The target is a dehydratase from Pseudomonadota: MQFVIDPAHPCLPGHFPGHPIVPGVVLLDRVVEAIEADAGPLHGVRLPQVKFLQPLHPGEVARIELDGAAPRWRFRVMRDDVLLASGDVVAGGAP

The starting nanobody, numbered sequentially along its chain: DVQLVESGGGLVQPGGSLRLSCAASESISRFLLVAWYRQGPGEQRELVAVIDFFGKISYADSVKGRFTISRDNAKNMVYLLMSNLRPEDTAVYYCNRYYRRPWGQGTQVTVSS

Modelled complex:
């Protein structure tokens, strides 16, 4: 799955307007969205071992790579061959 | 298909207070972030306050010190407590998961003497 954060999107409060960076939690939100598109709504979500390695800027194309299946997925967020973020998504399972 | 419904708006005098509510149709404990936005007459929608999955909170400079965002996962609610309201705070207020469609109908806040 690929995504782009719109460059016209307002900066989050406290971020640098001249050099905007997509907040890491937004990358994670897109990862969860990608999982839910295939596996349905998740419950009891945990995000162990998340690492943010390089920034994503608005307008850059990001790619989500997922491995695994319920209840545990591994993710990588990539810009071309550059790893931006990685970690796990773990679902608790109870509806 | 998650629905977010805004409420709590109204007419208030300058210096007054309001608490806006954002009710979710599903558990908000999995939301990585929830934000309040506002759109004044003839203006573009602007980001006002954010609370994320890790508990980090951010505010626009124009509302810092006057507005407080919070979440109650047990009730599936996100709140925006607005204090010391000014006429320039007049807007339709929306809650959203970082520009996800669709947007709700919003709740009107009017600050007028």
């Amino acid at each position: 799955m690929q995504f782009v954060i719109d460059p016209a999107h307002p900066c989050l409060p406290g971020h640098f307007p001249g050099h905007p960076i997509v907040p890491g939690v937004v990358l994670l939100d897109r990862v969860v969205e990608a999982i839910e598109a295939d596996a349905g709504p998740l419950h009891g979500v945990r995000l162990p071992q998340v690492k943010f390695l390089q920034p994503l800027h608005p307008g850059e194309v990001a790619r989500i790579e997922l491995d695994g299946a319920a209840p545990r997925w591994r993710f990588r967020v990539m810009r071309d061959d550059v790893l931006l973020a990685s970690g796990d998504v773990v679902a608790g399972g109870a509806p | 298909d998650v629905q977010l419904v805004e409420s709590g708006g109204g007419l208030v005098q300058p210096g007054g207070s309001l608490r806006l509510s954002c009710a979710a149709s599903e558990s908000i404990s999995r939301f990585l972030l929830v934000a309040w936005y506002r759109q004044g007459p003839g203006e573009q929608r602007e980001l006002v306050a954010v609370i994320d999955f890790f508990g980090k909170i951010s505010y626009a400079d124009s509302v810092k010190g006057r507005f407080t965002i919070s979440r109650d996962n047990a009730k599936n609610m996100v709140y925006l407590l607005m204090s010391n309201l000014r006429p320039e705070d007049t807007a339709v207020y929306y809650c959203n998961r970082y520009y996800r469609r669709p947007w709700g109908q919003g709740t009107q806040v009017t600050v007028s003497s």

Every structure and every effect on binding described here is computed, not measured.

Q: The binder's Leu33, in CDR1, touches the target's Val25. What does L33I do?

A: The mutant outperforms the starting design in silico and becomes the incumbent. Ile33 keeps target Val25 and adds Leu12 and Val26, suggesting that its branching better fits this hydrophobic patch.

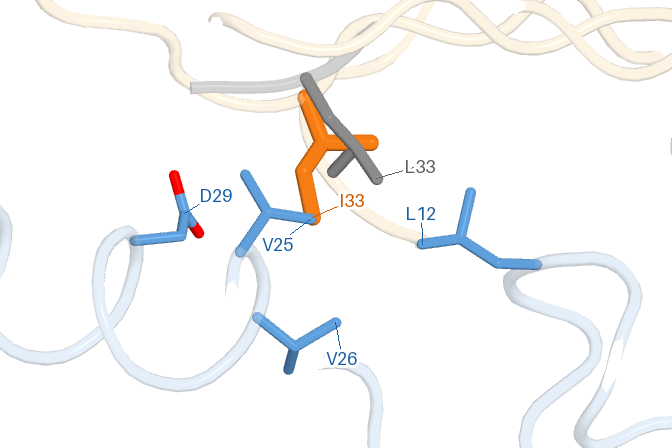
L33I, with the old side chain gray, the new one orange, and target Leu12, Val25, Val26 and Asp29 blue. Throughout, dashed lines are the polar contacts of just the one model drawn; a bond that most other predictions lack is treated as absent in the text.

Q: Next door, binder Leu32 lies against target Leu28, Asp29, Val32 and Leu47. How does L32K fare?

A: Computed binding is about unchanged, so the incumbent stays. The pose shifts and Lys32 forms a salt bridge with target Glu36, perhaps offsetting the lost hydrophobic contacts.

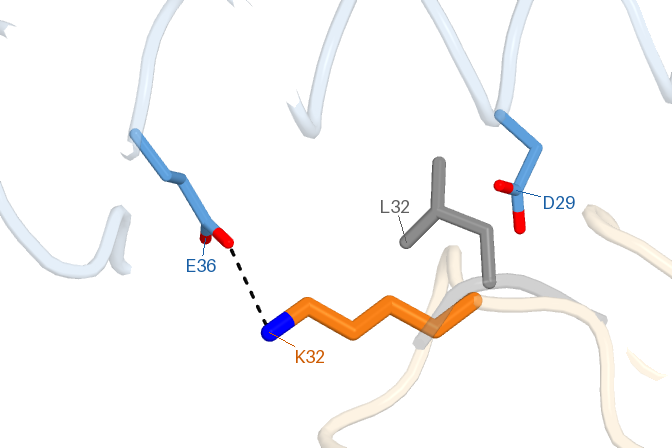
L32K near target Asp29 and Glu36, with the old binder laid onto the new pose.

Q: In CDR3, Tyr98 rests against target Val26 and Arg30. What happens with Y98E?

A: The mutation is expected to reduce affinity and is dropped. Glu98 keeps target Val26 and pairs with target Arg30, but repulsion from the target's nearby Asp29 may outweigh that salt bridge.

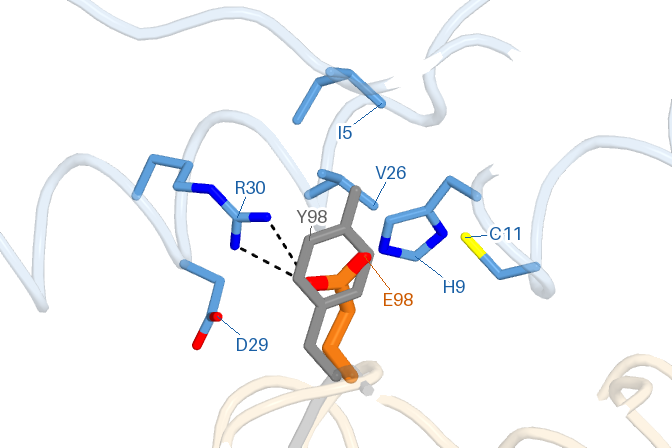
Y98E among target residues including Val26, Asp29 and Arg30.

Q: Binder Ser29 hydrogen-bonds to the target backbone at Gly44 and Val45, while CDR2's Asp52 and Ser58 touch target Val25 and Pro13, respectively. What about S29I, D52Y and S58R together?

A: This mutant is far less likely to bind, by the model, and has no reliable pose. All three side chains grow, so crowding is plausible, but no single mutation can be blamed.

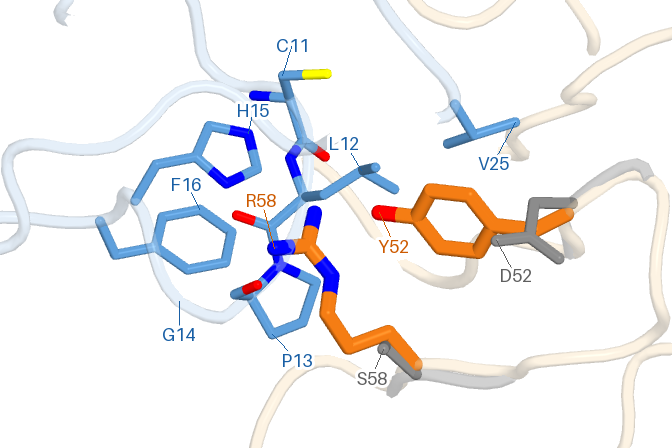
D52Y and S58R laid onto the earlier pose, near target residues including Leu12, Pro13 and Val25.

Q: What does D52F do alone, replacing the binder aspartate beside target Val25?

A: Computed binding falls sharply, and Asp52 stays. No dependable structure emerges to explain why, though an aromatic ring may be too bulky here.

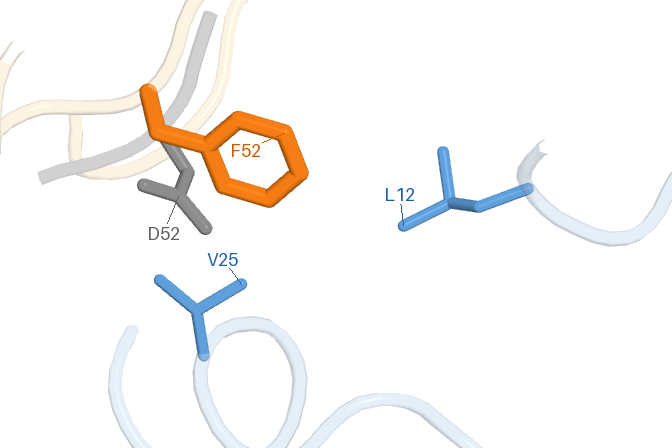
D52F beside target Leu12 and Val25.

Q: Binder Ser29 bonds to the target backbone, binder Arg30 pairs with target Glu36 and touches Pro41 and Leu42, and CDR3's Tyr99 meets target His9 and Pro10. What comes of S29D, R30K and Y99P?

A: Together they are predicted to stabilize the complex, and all three join the incumbent. Binder Asp29 hydrogen-bonds to the backbone of target Gly44, while Lys30 keeps the Glu36 bridge and touches target Val45. Pro99 nestles against target Ile5, His9 and Val26, with a backbone hydrogen bond to His9. The gain may come from adding contacts while preserving polar anchors, but the credit cannot be divided.

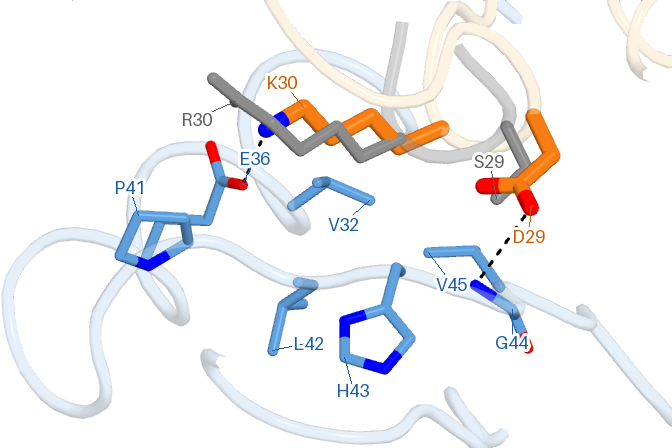
R30K and S29D near target residues including Glu36, Gly44 and Val45.

Q: Binder Lys30 and Arg100 pair with target Glu36 and Asp29, respectively, and binder Leu32 covers target Leu28, Asp29 and Val32. How do K30L, L32R and R100D fare?

A: The mutant badly underperforms the incumbent in silico and cannot be placed with confidence. Removing the positive partners of both bridges while putting a charge on a hydrophobic patch offers several possible causes.

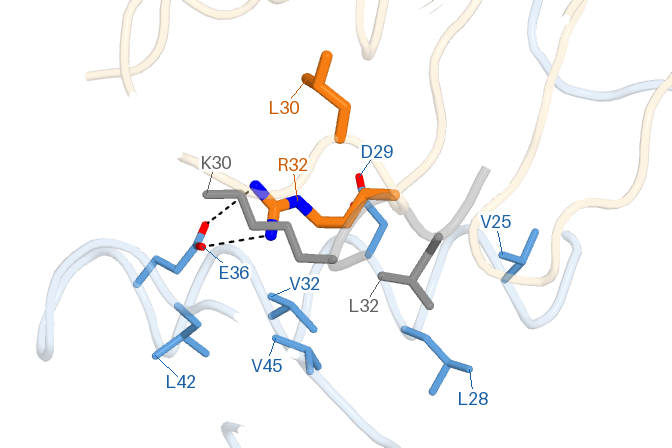
L32R and K30L near target residues including Leu28, Asp29, Val32 and Glu36.

Q: Besides pairing with target Glu36, binder Lys30 leans on target Val45. What does K30P do?

A: It is predicted to destabilize the complex greatly and is discarded, with no convincing pose. Proline cannot make the salt bridge and may also distort CDR1.

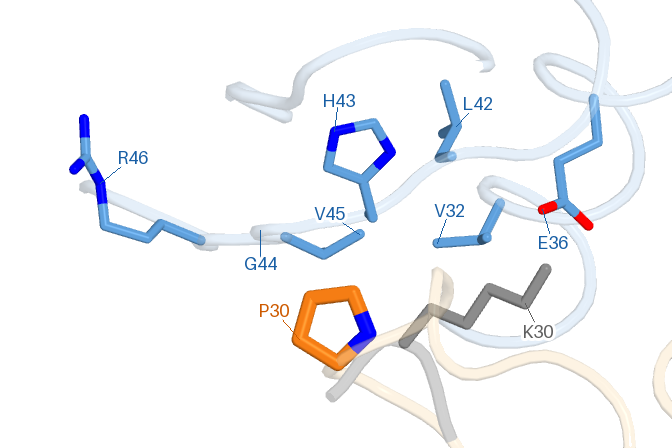
K30P laid onto the earlier pose, near target residues including Glu36 and Val45.

Q: Binder Ile33 now contacts target Val25 and Val26. What happens with the reversal I33L?

A: Computed binding goes down, so isoleucine stays. Leucine reaches only target Val25. Since the two side chains are isomers, shape probably makes the difference.

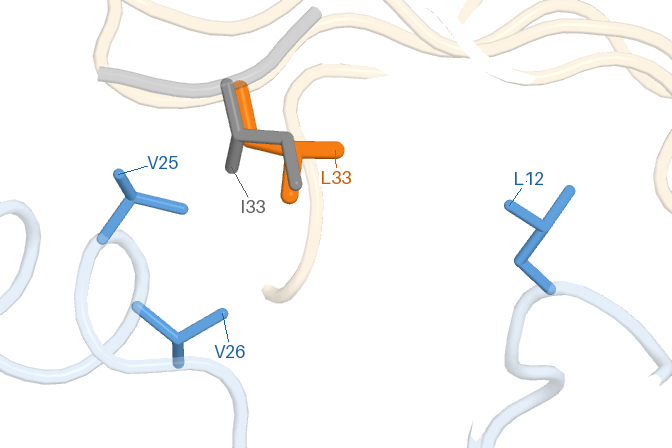
I33L beside target Leu12, Val25 and Val26.

Q: Binder Tyr98 now touches target His9, Leu12 and Val26 and hydrogen-bonds to the backbone of Pro10. What about Y98R?

A: The mutation is expected to enhance affinity, and this mutant becomes the incumbent. The pose shifts, Arg98 forms salt bridges with target Asp29 and Glu33, and binder Arg101 also pairs with Glu33. Positive charge seems to suit this acidic helix face, consistent with the earlier result for glutamate.

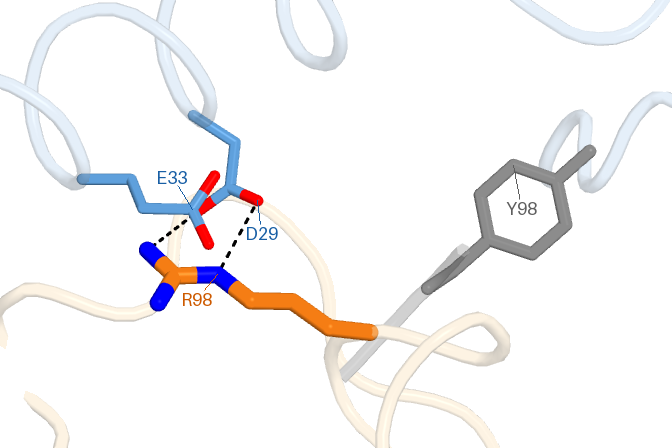
Y98R near target Asp29 and Glu33, with the old binder laid onto the new pose.

Q: Binder Leu32 still sits against target Leu28, Asp29 and Val32. What does L32D do?

A: Computed binding drops steeply, leaving no trustworthy pose, and leucine stays. Aspartate would face hydrophobic residues and the like charge of target Asp29. Unlike lysine, it could not compensate by pairing with target Glu36, which may explain why the two fare so differently.

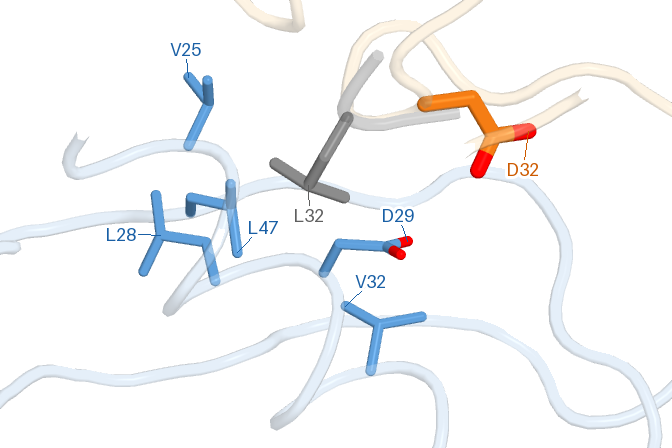
L32D laid onto the earlier pose, near target residues including Leu28, Asp29 and Val32.

Q: In the incumbent, binder Pro99 only grazes target Cys11. What follows from P99L?

A: By the model, the mutant is less likely to bind, and proline is retained. Leu99 touches target Pro10, but binder Arg100 loses its packing against target Arg30, and binder Arg101 loses its bridge to target Glu33. Proline may help by shaping CDR3 for its neighbors.

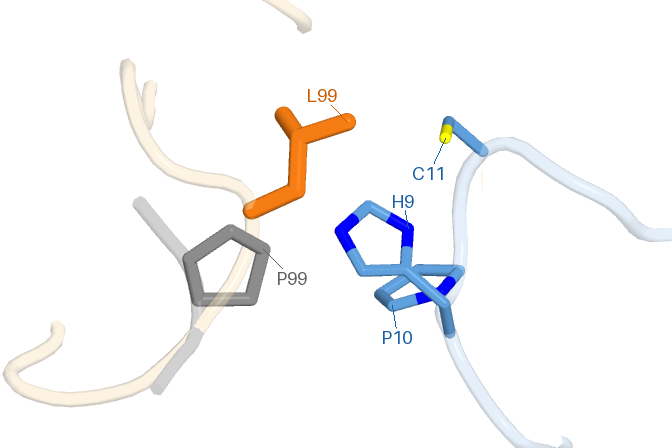
P99L beside target His9, Pro10 and Cys11.

Q: CDR3's Arg97 forms a salt bridge with target Asp29. How does R97K fare?

A: It is expected to reduce affinity greatly and is not kept. Lys97 holds no lasting contact with the target, and binder Arg98 and Arg101 lose their bridges to target Glu33. Arginine's reach and forked tip apparently matter beyond its charge.

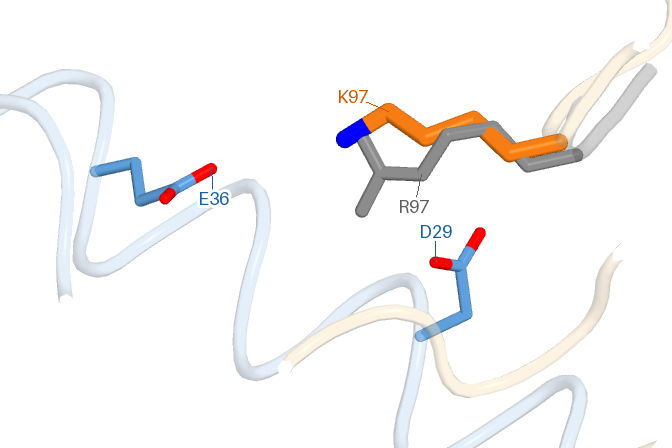
R97K near target Asp29 and Glu36.

Q: Binder Ile33 currently touches target Pro13 and Val25. What about I33T?

A: The mutant underperforms in silico by a wide margin, without settling into a reliable pose. Threonine branches like isoleucine but is probably too small and polar for this patch.

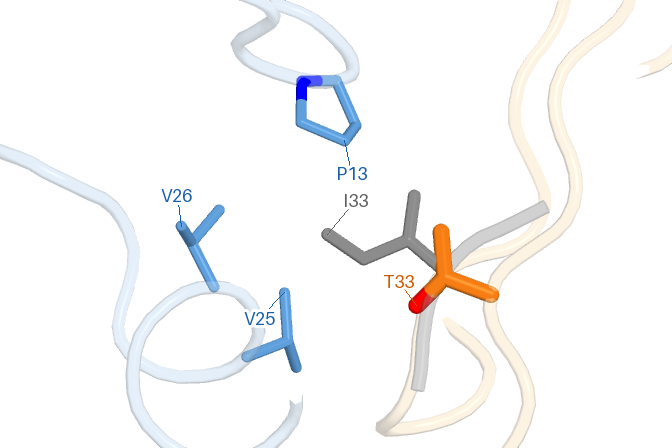
I33T laid onto the earlier pose, near target Pro13, Val25 and Val26.

Q: What does K30L do on its own, replacing the binder lysine that meets target Glu36 and Val45?

A: Binding becomes far less likely, by the model, and the placement is uncertain. Leucine, like proline, lacks the charge that arginine and lysine offer Glu36, which points to the salt bridge.

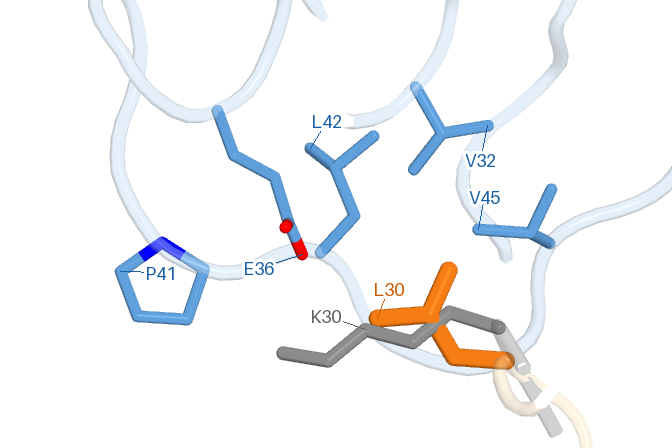
K30L near target residues including Val32, Glu36 and Val45.

Q: The binder's Asp29 hydrogen-bonds to the backbone of target Gly44. What happens with D29L?

A: The complex is predicted to be strongly destabilized, with no clear pose, so aspartate remains. Serine and aspartate side chains can hydrogen-bond and leucine's cannot, which may explain the loss.

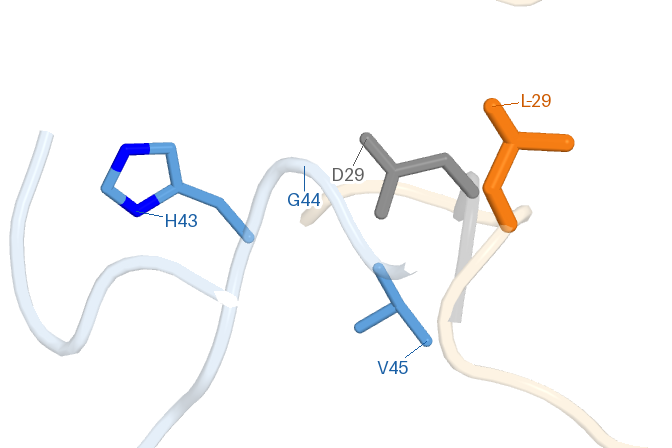
D29L beside target His43, Gly44 and Val45.

Q: Binder Ile33 touches target Pro13 and Val25, binder Asp52 also meets Val25, and binder Ser58 no longer reliably touches the target. What do I33V, D52S and S58G do?

A: Computed binding goes far down, and the incumbent stands. Shrinking all three side chains may loosen the fit, but without a credible pose the cause is unresolved.

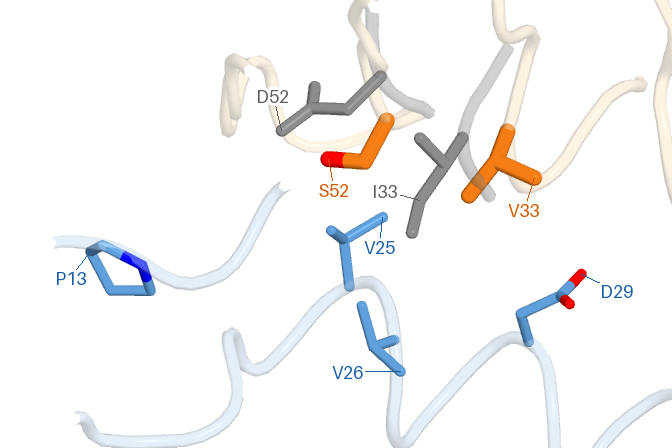
I33V and D52S near target Pro13, Val25, Val26 and Asp29.

The best design carries S29D, R30K, L33I, Y98R and Y99P, has a confidently predicted interface, and far outperforms the start in silico: DVQLVESGGGLVQPGGSLRLSCAASESIDKFLIVAWYRQGPGEQRELVAVIDFFGKISYADSVKGRFTISRDNAKNMVYLLMSNLRPEDTAVYYCNRRPRRPWGQGTQVTVSS

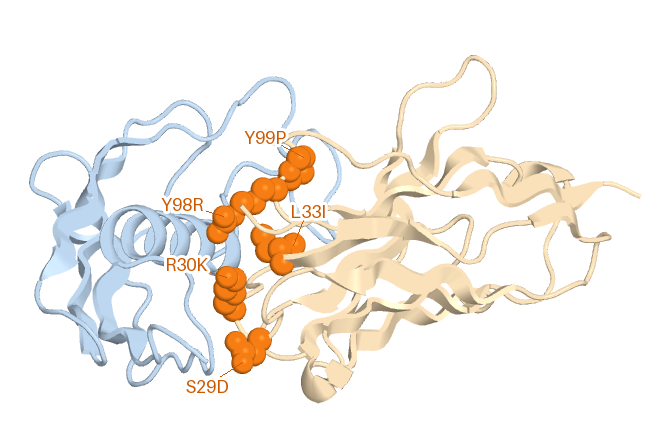
The final complex, with the target pale blue, the binder pale orange, and side chains that differ from the start as orange spheres.

The predictions favor a binder that meets the target's acidic helix with positive charge: arginines at 97 and 98 for target Asp29 and Glu33, supported by binder Arg100 and Arg101, and lysine or arginine at 30 for target Glu36. Proline at 99 appears to keep CDR3 in position.

They also favor covering the hydrophobic patch at target Val25, Leu28 and Val32 with binder Leu32 and Ile33, and placing a small hydrogen-bonding residue at binder position 29 beside target Gly44. In the binder, they argue against acids at 32 or 98, uncharged replacements at 30, lysine at 97, threonine at 33, and bulky hydrophobic side chains at 29 or 52.